Minibinder substitutions against a small secreted protein from Methylocystaceae

How does a binder grip a surface that water already solvates well? The site on this small secreted protein from Methylocystaceae is a helical face rich in carboxylates, flanked by basic side chains and an exposed tryptophan. Any contact with a charged group must repay the cost of displacing its water.

Target sequence: MISRRMTILALGLGLGLGAFAQPAVADPNYLEQAISDTKEAIAAGKQMESASFVEHIDDAYDHARSAVWQTPVDPIRKGIKYLRKAAKLAKGTSLDKRIDKATEQAELALEQFQSVK

Starting binder, 92 residues: STRARILAVFAKLRELKRYYRREKRAREAARGGPLTREALRRLSDDFGRRYRRTLEESMRRQGLSPAERRLAEAEAGADYEEFVRRYFAGAD

Structure prediction before any mutation:
Amino acid sequence: MISRRMTILALGLGLGLGAFAQPAVADPNYLEQAISDTKEAIAAGKQMESASFVEHIDDAYDHARSAVWQTPVDPIRKGIKYLRKAAKLAKGTSLDKRIDKATEQAELALEQFQSVK
Amino acid sequence: STRARILAVFAKLRELKRYYRREKRAREAARGGPLTREALRRLSDDFGRRYRRTLEESMRRQGLSPAERRLAEAEAGADYEEFVRRYFAGAD
Repeated sequence: MISRRMTILALGLGLGLGAFAQPAVADPNYLEQAISDTKEAIAAGKQMESASFVEHIDDAYDHARSAVWQTPVDPIRKGIKYLRKAAKLAKGTSLDKRIDKATEQAELALEQFQSVK
Repeated sequence: STRARILAVFAKLRELKRYYRREKRAREAARGGPLTREALRRLSDDFGRRYRRTLEESMRRQGLSPAERRLAEAEAGADYEEFVRRYFAGAD
């Protein structure tokens, strides 16, 4: 490439940062965060990863409690109850049947959270 | 908004709870079993002091009015008691 002595327009970088700097001025969507956490918990439970399952369940539980504070509706309350049961079932032992039951509770929680509209 | 500031307080408390859940799990893994009652009590007492401090500092930073503080404190109180029940049972 013989004519590449061109550093003509070093590029202004302003454009892309505007999109990335889009401020998160709106409140976090805690319900969507709870949904995401619950999906991660279900994936971990299906892989029999009990420590990861419990961590995601705890995150989902905390996000869902913030979500119900934003929007106090019954499906979020029911989902929270299912998450609490999932955490209780997964506590203590790593028996495969207990993780399966806990994962079923997490799936019920997900169904409740996804029904909010 | 008012709700956003109160939720920001809850977010700080959530971060603290996540830290103590992970800390408890790490200490239990390091010893190969559940914490002793005394170790659990020390961790629970430390959590209680940090929770109270985090709540107060966060409410001050968010500039909550007296009415807003009462709402945040009521929720935080229930949150604290449930967390201790779930993670620090048997510390006494």

Every structure and outcome here is a computed estimate, not a measurement. The binder meets the site with helices 1 and 3. Each step alters the incumbent, the best design so far. Target residues are labelled as such, and all others are the binder's.

1. Q: D79 forms a salt bridge with target R65, while R85 has no lasting partner. Does D79→T + R85→E improve binding, or is it a liability? A: It improves predicted binding and becomes the incumbent. T79 only grazes target R65, E85 finds no steady partner, and L7 loses target W69. These contacts do not explain the gain.

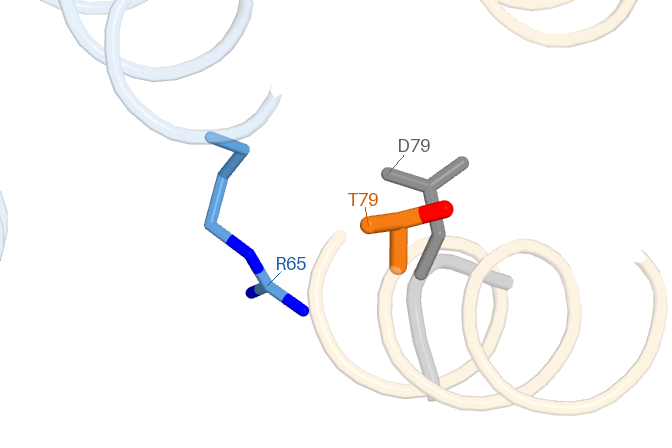
D79→T beside target R65, with the old binder laid onto the new pose, the old side chain gray, the new one orange and the target's residues blue. Here and below, any dashes link polar atoms that lie close in one sampled model; some don't hold up in repeat predictions, and the text doesn't count them.

2. Q: S44 in helix 2 makes no target contact, T79 grazes target R65, and Y87 lies against target D58 and hydrogen-bonds to it. Would you say S44→R + T79→D + Y87→R binds more tightly or more loosely? A: More tightly, by prediction, and all three substitutions are kept. R87 pairs with target D58 and rests against target V54. D79 regains its bridge to target R65, despite sitting near the like charge of target D62, while R44 stays unengaged. Elsewhere, R3 and L7 meet target W69, and R21 bridges to target E55. A cation at 87 plausibly suits this acidic face, though its share is not isolated.

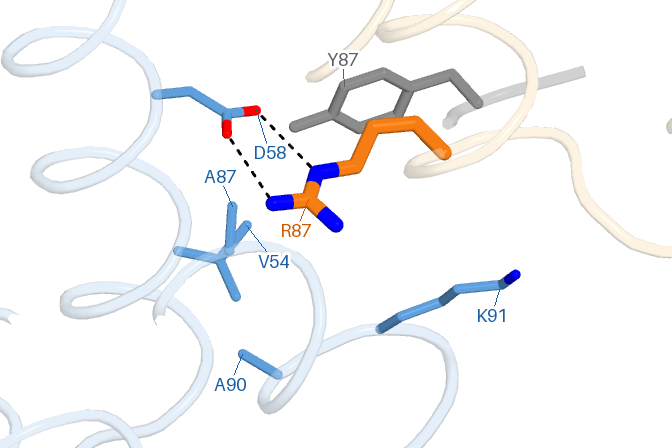
Y87→R with target V54, D58 and A87.

3. Q: In helix 1, F10 leans on target W69, and R21 bridges to target E55, D58 and D59. Is F10→G + R21→M a stronger binder than the incumbent? A: No, it is predicted to be far weaker, and no reliable complex emerges. Glycine removes the aromatic contact and methionine cannot form ion pairs, so either could be responsible.

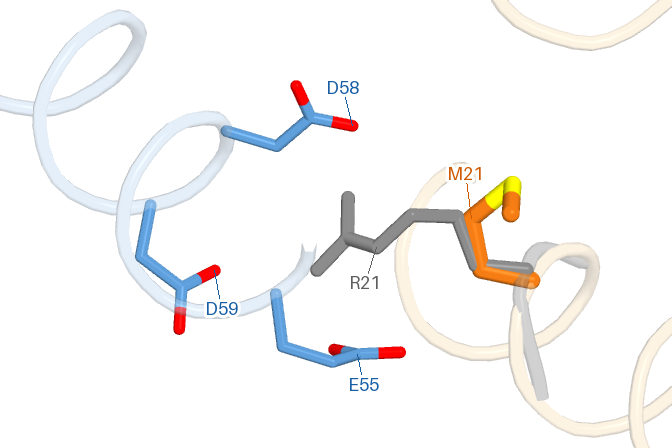
R21→M laid onto the earlier pose, near target E55, D58 and D59.

4. Q: F10 and R21 hold those same partners, and E85 brushes target K91. How does F10→W + R21→P + E85→L look for binding? A: Poor; modelled binding deteriorates sharply, and the binder's placement is uncertain. Proline is a natural suspect, since it removes the charge and interrupts the helix's backbone hydrogen bonding.

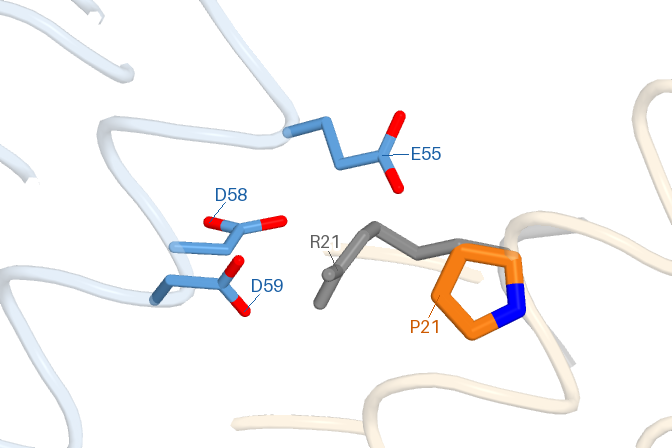
R21→P near target E55, D58 and D59.

5. Q: R14 lies against target D62 and H63, K17 pairs with target D62, and F83 skims target D58. Does R14→M + K17→E + F83→L gain or lose affinity? A: It loses a great deal of predicted affinity, leaving no trustworthy pose. Removing cations and placing a carboxylate by target D62 probably turns attraction into repulsion.

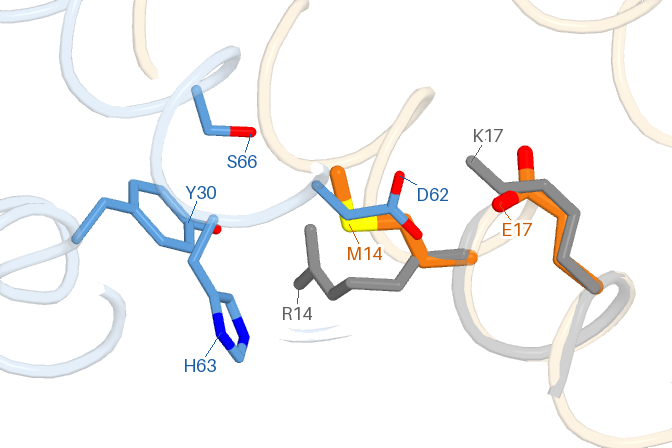
R14→M + K17→E laid onto the earlier pose, near target D62, H63 and S66.

6. Q: A4 just reaches target D27, as E85 does target K91. Does A4→D + E85→K improve binding, or is it a liability? A: It is a severe predicted liability. Neither new residue holds a contact, and the binder shifts. R87 gains a bridge to target E55, but E82 loses its bonds to target Y61 and R65. Each substitution brings a charge toward a like one, which may drive the shift.

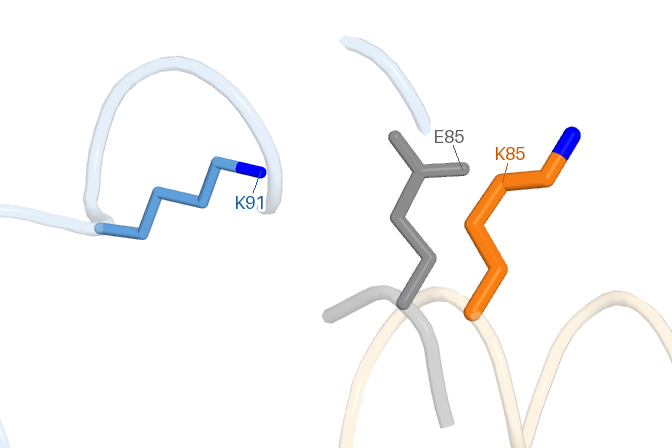
E85→K beside target K91.

7. Q: E38 and D46 sit in helix 2, with no steady hold on the target. Could you tell me whether E38→R + D46→E binds more tightly or more loosely? A: More tightly in the model, so this becomes the incumbent. Neither new residue engages the target, and the contacts offer no explanation. A more positive net charge or a steadier helix might contribute.

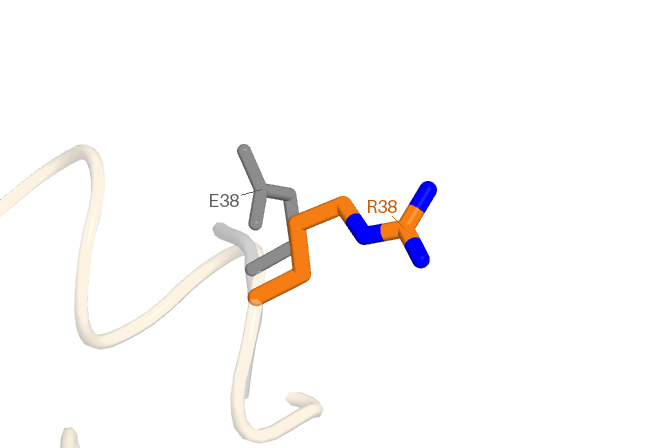
E38→R, with no target residue near enough to draw.

8. Q: I6 touches target W69, and L7 nestles among target Y30, S66, W69 and Q70. R86 bridges to target D58 and touches target A87. Is I6→W + L7→T + R86→Y a stronger binder? A: No, it is computed to be much weaker, without a dependable pose. Tryptophan may crowd the interface, threonine may underfill leucine's place, and tyrosine gives up an ion pair.

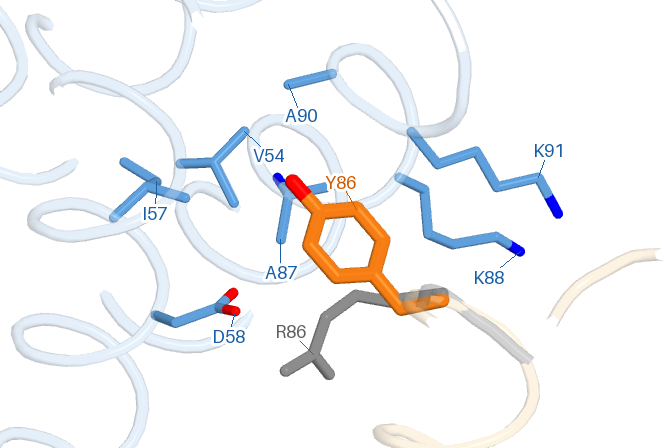
R86→Y laid onto the earlier pose, near target V54, D58 and A87.

9. Q: A4 grazes target D27, while R87 touches target V54 and pairs with target D58. How does A4→R + R87→H look for binding? A: Poor; predicted binding declines. R4 gains a salt bridge to target D27, and R21 one to target D62, but H87 scarcely reaches target D58. The gains apparently fail to offset a shorter, mostly neutral side chain at 87.

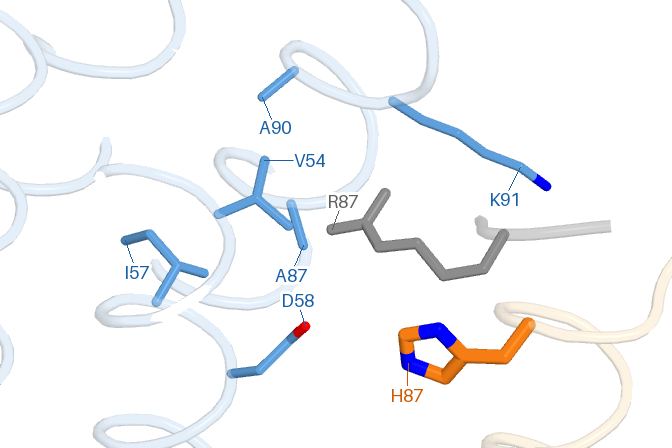
R87→H with target V54, I57 and D58.

10. Q: K17 pairs with target D62, and A78 in helix 3 brushes target R65. Does K17→Y + A78→M gain or lose affinity? A: It loses heavily in predicted affinity, and the binder cannot be placed with confidence. The missing lysine charge is a likely cause, although added bulk at either position could matter.

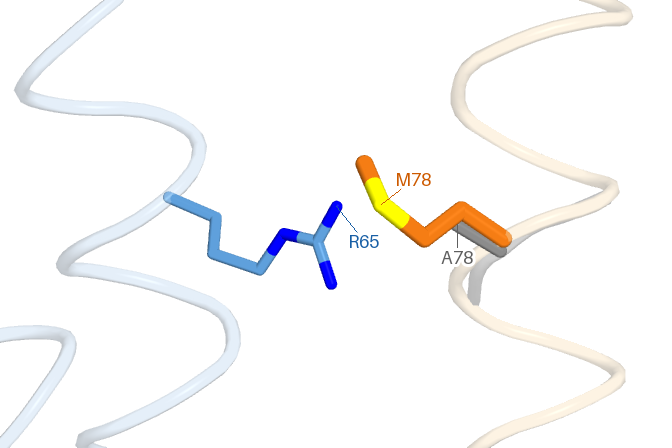
A78→M laid onto the earlier pose, beside target R65.

11. Q: A78 lightly touches target R65, as E85 does target K88 and K91. Does A78→E + E85→Y improve binding, or is it a liability? A: It is a large liability in the model. E78 bridges to target R65 and Y85 lies against both lysines, while R21 no longer presses on target E55. The contacts look mostly favorable and leave the drop unexplained. Perhaps E78 crowds the binder's other acids around target R65.

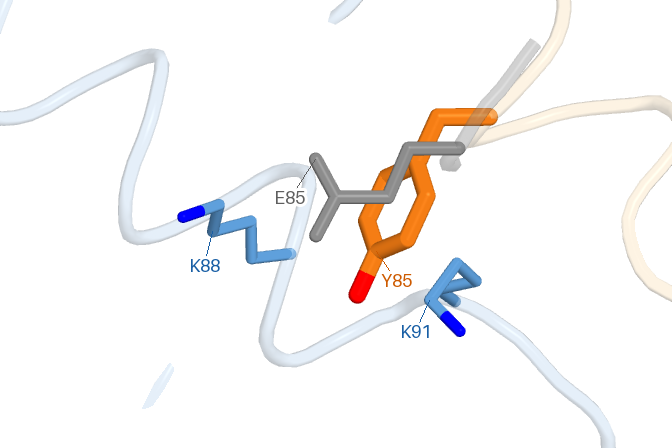
E85→Y beside target K88 and K91.

12. Q: M59 in helix 2 has no target partner, and R87 holds target V54 and D58. Would you expect M59→Q + R87→Y to bind more tightly or more loosely? A: Far more loosely, by prediction. Y87 offers target D58 a hydrogen bond in place of a salt bridge, and R21 trades target E55 for target D62. This fits a preference for arginine at 87, though Q59 might also unsettle the binder's fold.

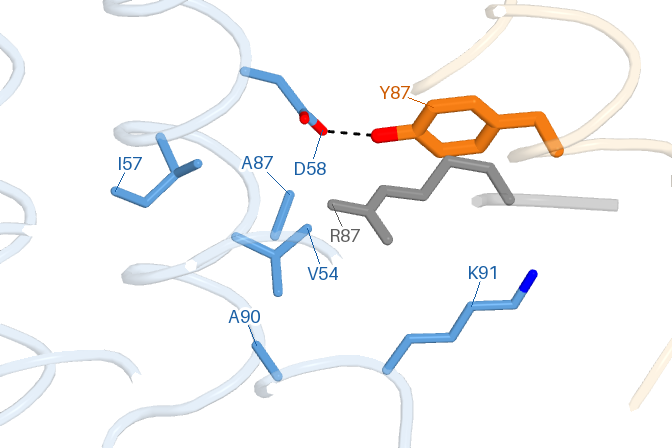
R87→Y with target V54, I57 and D58.

13. Q: F10 rests on target W69, and R87 meets target V54 and D58. Is F10→L + R87→H a stronger binder than the incumbent? A: No, it is modelled as far weaker. L10 still touches target W69, but H87 only skims target D58, and R86 leaves target A87. The drop exceeds that of step 9, suggesting that leucine costs something here or that R4 compensates there.

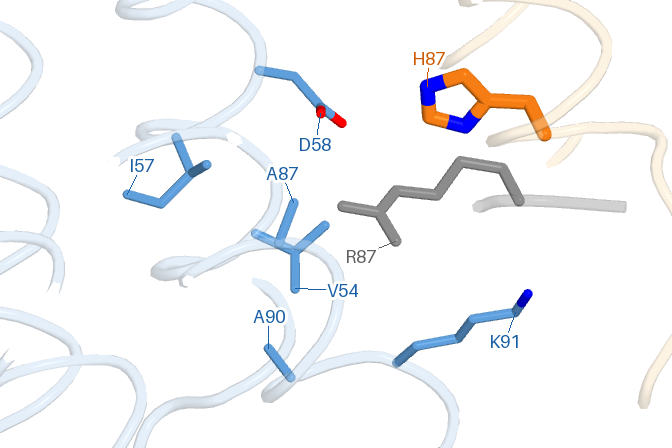
R87→H with target V54, D58 and A87.

14. Q: L7 and F10 both contact target W69, L7 also meets target Y30, S66 and Q70, and R21 bridges to target E55, D58 and D59. How does L7→T + F10→S + R21→Y look for binding? A: Very poor; computed binding falls steeply, with no credible pose. Helix 1 probably loses nonpolar contact at one end and ion pairs at the other.

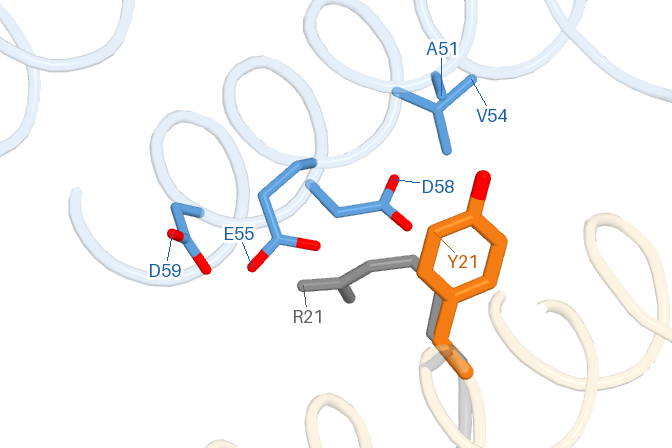
R21→Y laid onto the earlier pose, near target E55, D58 and D59.

15. Q: In helix 3, E75 pairs with target R65, and R87 engages target V54 and D58. Does E75→W + R87→S gain or lose affinity? A: It suffers a large loss of predicted affinity. W75 lies against target R65 and W69, but S87 loses touch with the target, and R3 drops its hydrogen bond to the backbone of target W69. New aromatic contact seems a poor exchange for the lost bonds.

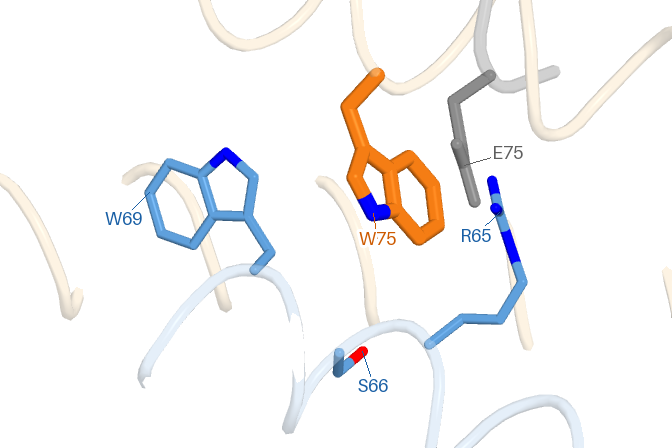
E75→W with target R65, S66 and W69.

16. Q: K17 bridges to target D62, A39 in helix 2 has no target partner, and R87 holds target V54 and D58. Does K17→Q + A39→E + R87→H improve binding, or is it a liability? A: It is a major predicted liability. Q17 and H87 merely brush their former acidic partners, and the binder moves. R21 and R25 pick up target D62 and D58 respectively, but this apparently cannot replace the missing cations.

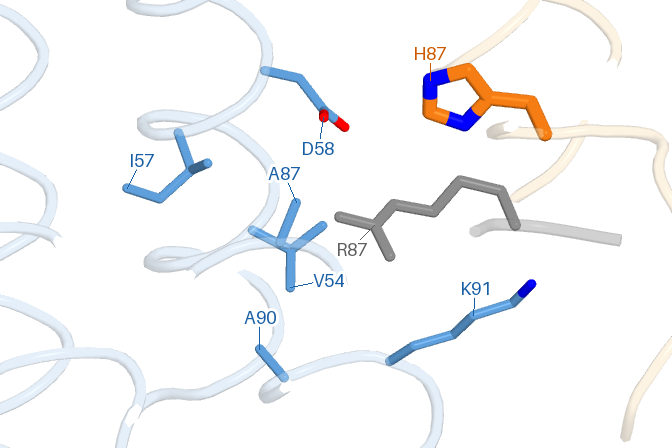
R87→H among target V54, D58 and K91.

17. Q: K17 pairs with target D62, and R22 with target E55. Can you tell me whether K17→G + R22→E binds more tightly or more loosely? A: Much more loosely in the model. Neither new residue keeps a contact. R14 gains hydrogen bonds, but R21 loses its bridge to target E55, and E82 its hydrogen bond to target Y61. Poorer charge matching is the likely reason, and glycine may also loosen helix 1.

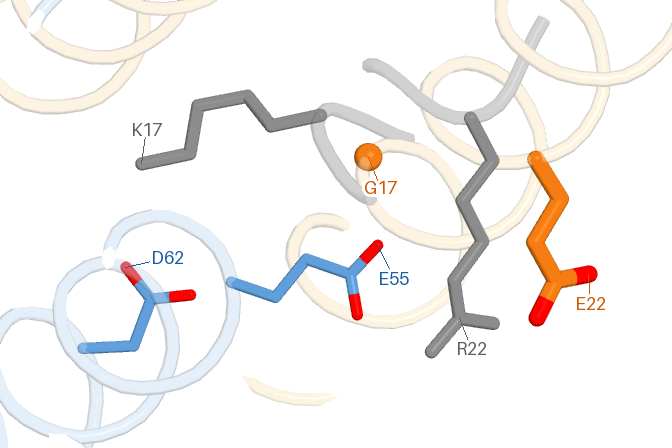
K17→G + R22→E near target E55 and D62.

18. Q: F10 leans on target W69, and E75 bridges to target R65. Is F10→L + E75→Q a stronger binder than the incumbent? A: No, it is predicted to be far weaker, and its pose is unresolved. Both substitutions look conservative, yet they remove an aromatic ring and a charge, either of which may help seat this end of the binder.

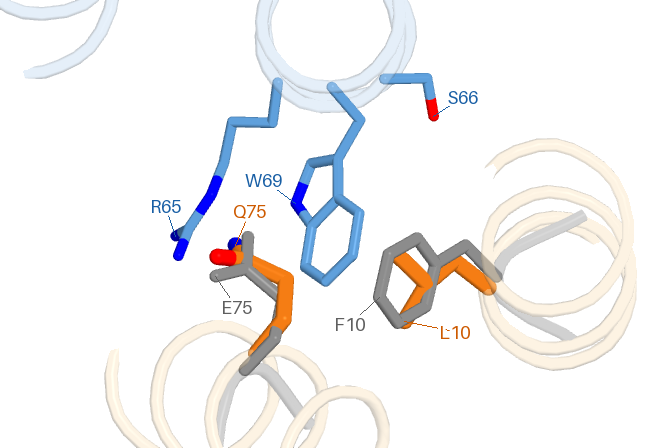
F10→L + E75→Q laid onto the earlier pose, near target R65, S66 and W69.

The best design is the incumbent from step 7, carrying E38→R + S44→R + D46→E + R85→E + Y87→R relative to the start. Its interface is modelled with confidence, and its predicted binding is far better than the starting binder's.

Final sequence: STRARILAVFAKLRELKRYYRREKRAREAARGGPLTRRALRRLRDEFGRRYRRTLEESMRRQGLSPAERRLAEAEAGADYEEFVERRFAGAD

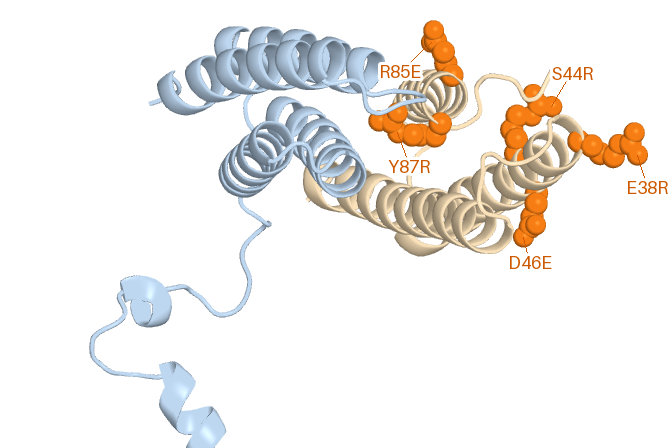
The whole final complex, with the target pale blue, the binder pale orange and the side chains that differ from the start as orange spheres.

The predictions favor long, positive side chains facing target E55, D58, D59 and D62. Helix 1 supplies K17, R18, R21, R22 and R25, with R14 alongside, and helix 3 supplies R86 and R87. They also favor nonpolar I6, L7 and F10 around target W69, whose backbone R3 hydrogen-bonds. On the basic flank, they favor acids: E75 for target R65, and E82 for target R65, R84 and Y61.

Because the substitutions come in groups, each single preference remains an inference. Taken together, the predictions argue against neutralizing or reversing the interface cations, replacing F10, putting glycine or proline in helix 1, and setting like charges together at the rim. Added contacts alone do not ensure better predicted binding, especially when an existing salt bridge is given up for them.